Designing a minibinder against leucine rich repeat containing 23

The target is leucine rich repeat containing 23 from Laurasiatheria, possibly a single domain of it: MSDEDDLEDFEPDQDDLEREDDEKETEEWEDDRKEEEDFSEEWMPTPLTEDMMKEGLSLLCKTGSGLAHAYVKLEVKERDLTDIYLLRSYIHLRYVDVSENHLTDLSPLNYLIHLLWLKADGNRLRSAQLNELPYLQIASFAYNQITDTEGISHPRLGSLNLKGNHIRMVTGLDPQKLISLHTLELRGNKLESTMGINLPKLKNLFLGIKDTGPKT

The starting binder has 94 residues: MSEEEKEKLEEFVELMSEKIKELVEEFASEDSLSDQEYFQKAQDKLFEFVKKHAKDFDLILAFQGGEDGNKEYLRVTIYDEDYNIIKKFRIERP

Predicted starting complex, target first:
Amino acid sequence: MSDEDDLEDFEPDQDDLEREDDEKETEEWEDDRKEEEDFSEEWMPTPLTEDMMKEGLSLLCKTGSGLAHAYVKLEVKERDLTDIYLLRSYIHLRYVDVSENHLTDLSPLNYLIHLLWLKADGNRLRSAQLNELPYLQIASFAYNQITDTEGISHPRLGSLNLKGNHIRMVTGLDPQKLISLHTLELRGNKLESTMGINLPKLKNLFLGIKDTGPKT
Amino acid sequence: MSEEEKEKLEEFVELMSEKIKELVEEFASEDSLSDQEYFQKAQDKLFEFVKKHAKDFDLILAFQGGEDGNKEYLRVTIYDEDYNIIKKFRIERP
């Protein structure tokens, strides 16, 4: 009998051992541009809708005078989303999981200045760039198509997961801005060096040894 | 893992032990390094070494900073792909 409550995944920090594993056969990240026309129907625009929000919102918290309430947690996974524009109006969100969609742009999250926890694993992101979010503590972008580490500047970010991307060199991780980052997961990338990883609070760094690129 | 692969992995672990000793001795002569510079150099040289000598294994290399009292250390852990611990090493500043 495993721990039945498995913390109900309400917990904002999650090891990749629990939910998403790294054993997905992603080594075939082959170029599929030749098949864009064949995939047009699968990749048709699928925006986040109010009905999806109603289904995915949870954790009701008081705001303001104590008579106003807002849901602060959102979970919308595996819904074939291509954009999350609607999220820009849900300014009270603190916890967002939009994993396993087809997202390429997270800029609507720039409006969520109270965000504490973000999981966007298994999307089609080429960058983890976001405007500075003052309270963001945990961010996960595992299993995307990220090629660089530019634009990550959240002062309270303590844990960053970039597992299973296409990063060859760490650049843009500014030690004067990332003053709280203590855990960095870079397994499943194409790193040749740890140059560029010079962060004052970093205590846990996870690296893969075998190159993950054109692995057979 | 086959018995042949286990033997090769054990040989690598022994090479790793020797490399760590070599690095500690090399750095003992570099008193001007800050603690951060010291451990960052050790981290980078070990990553390079492991990539060169163990690239055919599906291993995870973890670096974990720690502190005993006021003395910092760097723990180096080799995991297999399922996060089972193969070997732990510890690098201290003399």

The site centers on a target strand, Asn204 to Gly208, and its neighboring loops. The binder's first strand pairs with it through backbone hydrogen bonds, its second helix lies along target residues Leu191 to Asn198, and the loop between helix and strand passes target Ile209 and Lys210. All structures and binding effects here are computed, not measured. Each variant is built from and compared with the best design so far, called the template.

1. Phe47Thr/Asp58Glu/Leu61Ser is predicted to bind far more weakly. In the template, binder Phe47 rests against target residues 191 to 194, Leu207 and Ile209, while binder Asp58 and Leu61 meet target Lys210 and Ile209, respectively. The variant cannot be placed reliably, perhaps because two large hydrophobic side chains become small and polar.

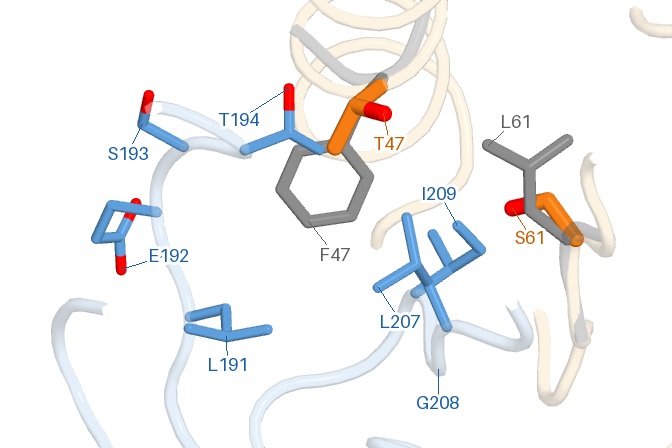
Phe47Thr/Leu61Ser is overlaid on the template's pose near target Thr194, Leu207 and Ile209, with old side chains gray, new ones orange and target residues blue. These views use one predicted model apiece and draw its polar contacts as dashes; the text goes by what most predictions agree on, which may be fewer bonds.

2. Phe63Asn/Gln64Asp also sends computed binding sharply down. Binder Phe63 originally covers target Leu205 and Leu207, and binder Gln64 hydrogen-bonds to target Asn204. No dependable arrangement emerges for the variant, but asparagine is probably a poor partner for two leucines.

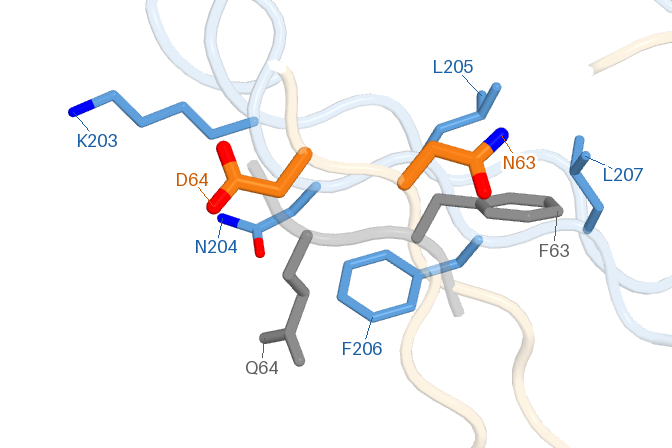
Phe63Asn/Gln64Asp is shown beside target Lys203 to Leu207.

3. Phe57Ala/Leu61Phe/Ala62Val is a poorer predicted binder. The enlarged strand residues 61 and 62 still touch target Ile209 and Phe206, but binder Leu59 loses its backbone hydrogen bond to Ile209. Extra bulk may disturb the end of the strand pairing.

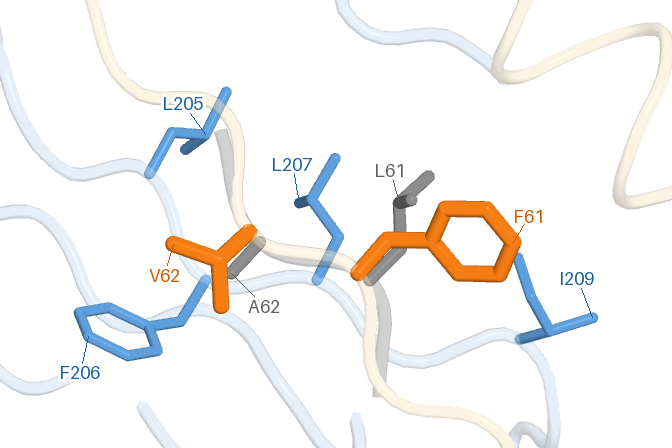
Leu61Phe/Ala62Val appears with target Phe206, Leu207 and Ile209.

4. Leu59Gly/Glu81Gln is predicted to bind much more tightly and becomes the template. Binder Gly59 keeps the backbone bond to target Ile209, and nearby binder Phe57 now settles against Ile209 and forms a backbone bond with target Lys210. Binder position 81 only grazes target Arg187 either way. Glycine's flexibility plausibly lets the loop fit closer, though neither mutation is tested alone.

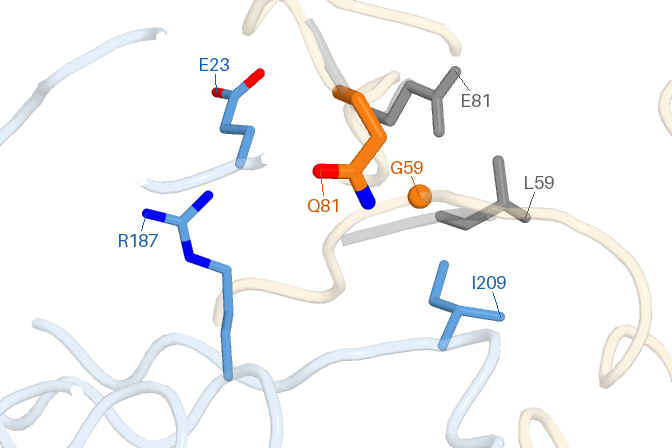
Leu59Gly/Glu81Gln is drawn with target Arg187 and Ile209.

5. With Gly59Thr/Ile60Met/Ile78Gln, computed binding goes down. Binder Met60 adds a contact with target Leu207, but the binder shifts, its Phe57 leaves target Ile209, and its second-strand residue 78 loses a faint contact there. A stiffer loop and a polar group near this hydrophobic residue could both contribute.

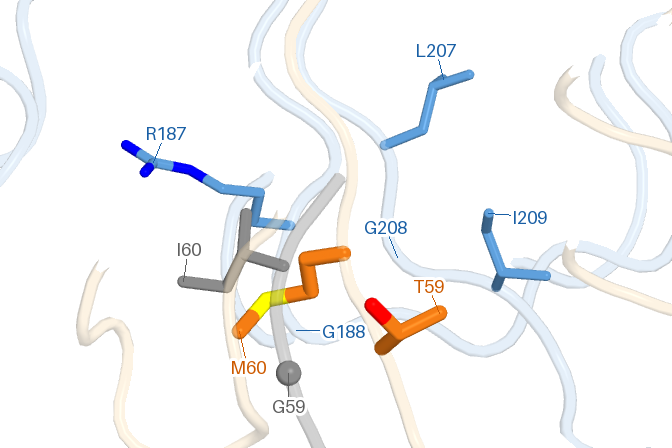
Gly59Thr/Ile60Met is shown near target Arg187, Leu207 and Ile209, with the old binder overlaid on the new pose.

6. Gln36Arg/Gln43Met/Gly65Val is computed to be favorable, and all three mutations carry forward. On the binder helix, Arg36 replaces a glancing contact with hydrogen bonds to the backbone of target Leu199 and Pro200, a role suited to a long hydrogen-bond donor. Binder Met43 touches target Leu205 less than glutamine does, and binder Val65 preserves the backbone bond to target Lys203. Binder Ile78 also closes onto target Ile209.

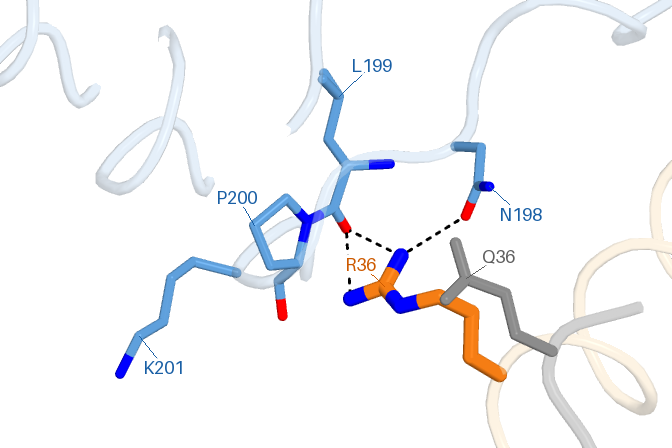
Gln36Arg appears beside target Asn198 to Lys201.

7. Phe57Trp/Ile60Gln/Phe63Ser is expected to be a much weaker binder. The binder moves, and its Gln60 gains a hydrogen bond to the backbone of target Gly188. However, binder Trp57 has no lasting contact, and Ser63 keeps its backbone bond without covering target Leu205 and Leu207. New polar contacts apparently cannot replace the hydrophobic ones.

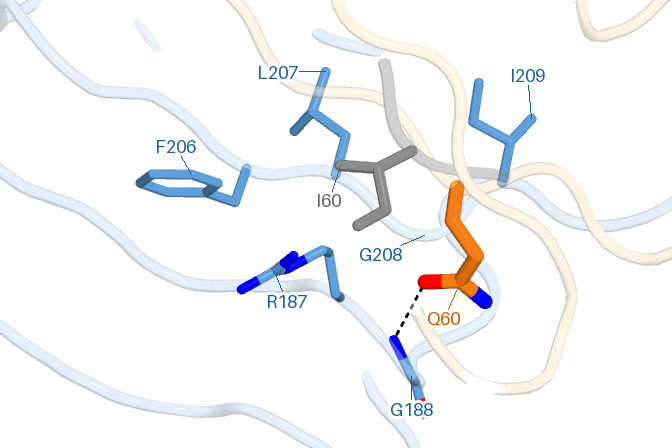
Ile60Gln is drawn with target Arg187, Gly188 and Phe206.

8. Val50Ala/Gly59Ala/Arg75Ile lowers computed binding steeply. Both alanines retain their positions' contacts with target Ile209, and binder residue 75 stays out of the interface. Yet the binder shifts, and its Phe57 and Lys51 lose their hold on Ile209. Even a methyl group at 59 may hinder the loop, although the other mutations could share the blame.

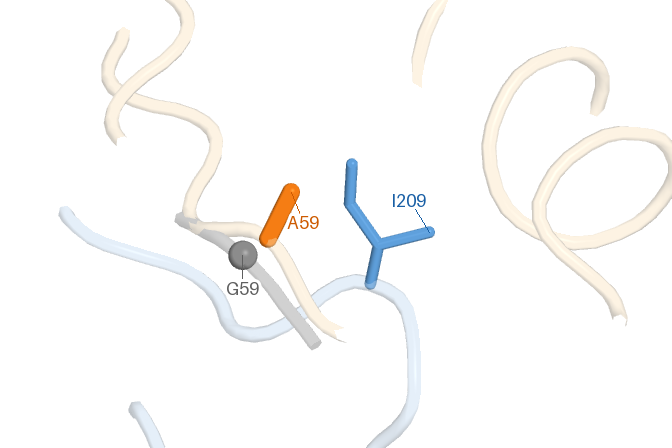
Gly59Ala is shown next to target Ile209.

9. Gly59Leu/Phe63Ile/Tyr83Met is computed to be strongly unfavorable. Binder Leu59 now leans on target Ile209 while binder Phe57 comes away. The smaller Ile63 reaches target Leu205 but not Leu207, suggesting that hydrophobicity alone is insufficient here. Binder Met83 also lacks tyrosine's hydrogen bond to target Arg187.

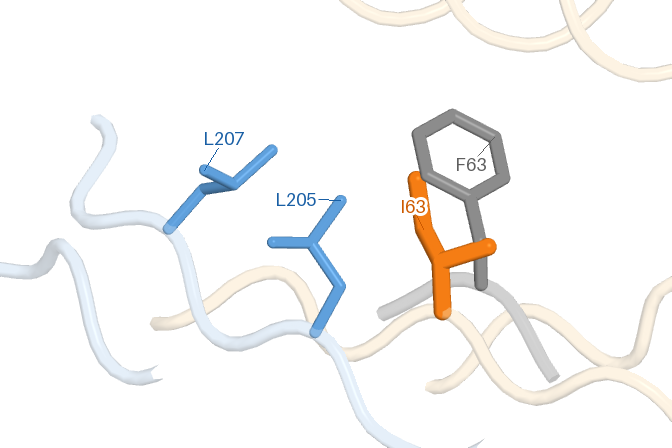
Phe63Ile appears with target Leu205 and Leu207.

10. Phe47Val/Asp58Gln/Ile78Gln is predicted to bind more weakly. Of the broad patch under binder Phe47, valine reaches only target Thr194. The binder repositions, and its residues 57, 61 and 78 stop packing against target Ile209. An added contact between binder Gln58 and target Gly208 seems too little compensation.

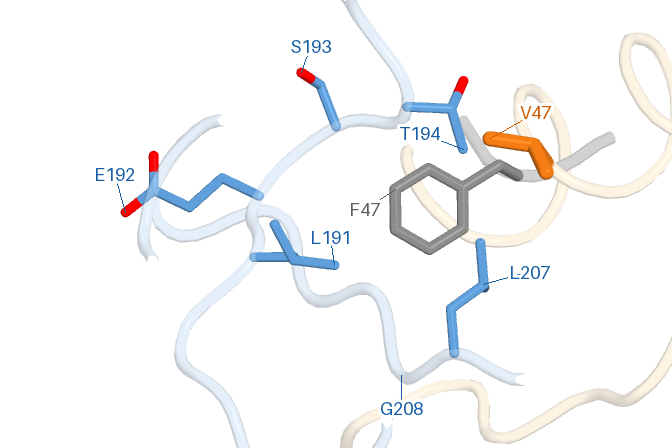
Phe47Val is drawn with target Leu191 to Thr194 and Leu207.

11. Asp44Gln/Ala54Asp/Tyr83Lys is a far poorer predicted binder. Binder Asp44 hydrogen-bonds to target Ser193 and Thr194, whereas the longer glutamine merely brushes that loop. Binder Asp54 brings a charge against hydrophobic target Ile209, and binder Lys83 loses the bond to target Arg187, whose positive charge it shares. Any of these could be costly.

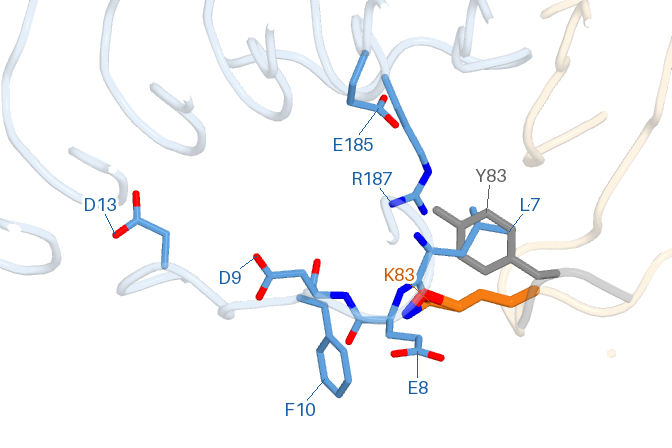
Tyr83Lys is shown with target Glu185, Arg187 and Leu7 to Phe10.

12. For Asp44Asn/Glu48Leu/Tyr83Met, computed binding goes up, making this the template. Binder Asn44, about the size of aspartate, keeps the bonds to target Ser193 and Thr194 and adds contact with target Met195. Binder Gln40 now engages Met195 too, while Leu48 only skims target Glu192. Binder Met83 gives up the bond to target Arg187, so that bond appears dispensable and is unlikely to explain variant 9 alone.

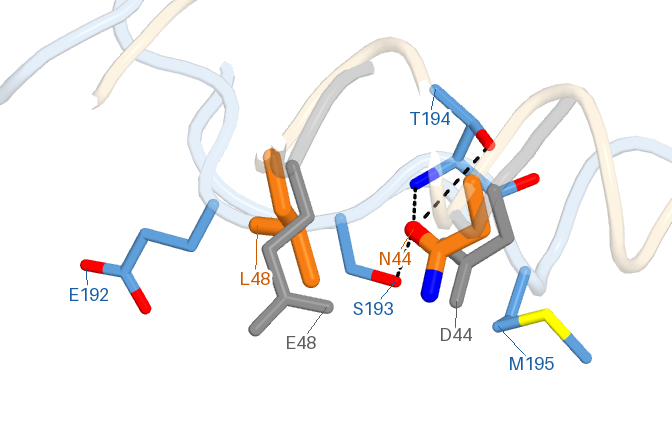
Asp44Asn/Glu48Leu appears beside target Glu192 to Met195.

13. Val50Leu/Phe63Ile/Gln64Asn is expected to bind much more weakly. Binder Asn64 gains hydrogen bonds to target Lys203 and Asn204, but Ile63 loses the ring's packing against target Leu205 and Leu207. Binder residues 50, 57 and 59 also lose contacts with target Ile209. These losses probably outweigh the new bonds.

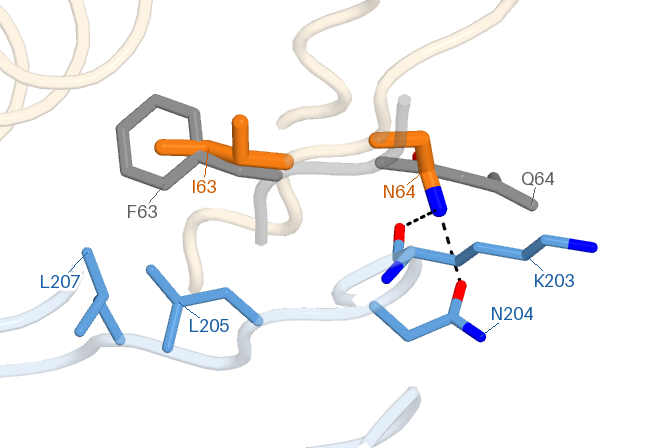
Phe63Ile/Gln64Asn is drawn with target Lys203, Asn204, Leu205 and Leu207.

14. Lys41Arg/Val50Leu/Gln64Asn brings a large drop in computed binding. Binder Arg41 hardly reaches target Met195, Leu50 still meets target Ile209, and Asn64 bonds to target Asn204. Binder Arg36 trades a hydrogen bond with target Leu202 for one with target Asn198. These modest changes do not explain the drop.

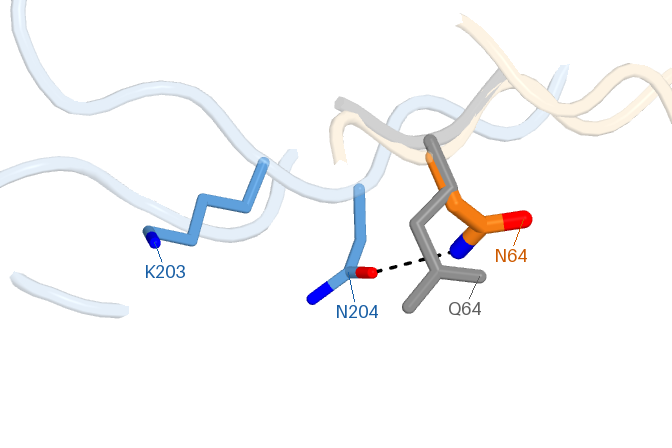
Gln64Asn is shown beside target Lys203 and Asn204.

15. Val50Leu/Gly59Leu is a much poorer predicted binder. Both leucines touch target Ile209, while binder Phe57 and Ile78 no longer do. The larger side chains may crowd out their neighbors.

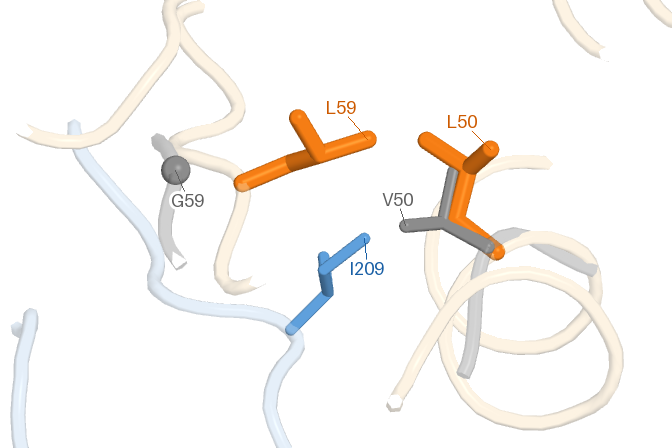
Val50Leu/Gly59Leu appears near target Ile209, with the old binder overlaid on the new pose.

The best design is variant 12, predicted to bind far more tightly than the start. It carries Gln36Arg/Gln43Met/Asp44Asn/Glu48Leu/Leu59Gly/Gly65Val/Glu81Gln/Tyr83Met.

Its sequence is: MSEEEKEKLEEFVELMSEKIKELVEEFASEDSLSDREYFQKAMNKLFLFVKKHAKDFDGILAFQVGEDGNKEYLRVTIYDQDMNIIKKFRIERP

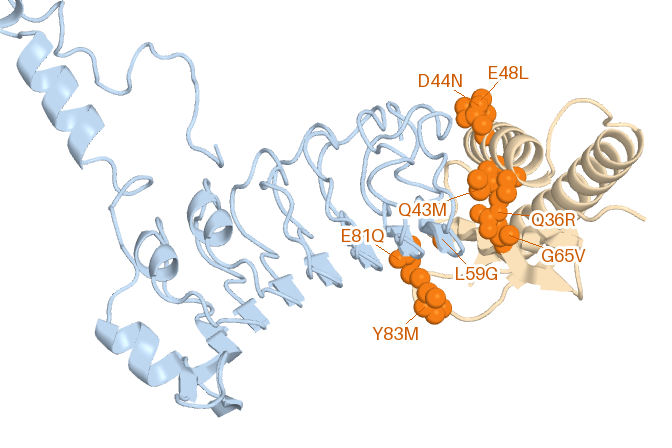
The final complex has the target in pale blue and the binder in pale orange, with side chains that differ from the start as orange spheres.

For this target, the predictions favor a binder whose backbone at 59, 61, 63 and 65 pairs with target Ile209, Leu207, Leu205 and Lys203. Aromatic rings support that pairing: binder Phe63 spans the two target leucines, and binder Phe47 covers target residues 191 to 194. Around target Ile209, the preferred arrangement is a hydrophobic cluster of binder Val50, Phe57, Leu61 and Ile78, with glycine at 59. Along the binder helix, the predictions favor side chains that hydrogen-bond to the target's loop backbone: arginine at 36, glutamine at 40 and a short polar residue such as asparagine at 44.

They disfavor combinations that remove the rings at 47 or 63, add a side chain at 59, resize Val50, lengthen residue 44 or put polar groups into the Ile209 cluster. Because every variant changes several residues, each single-position preference remains an inference.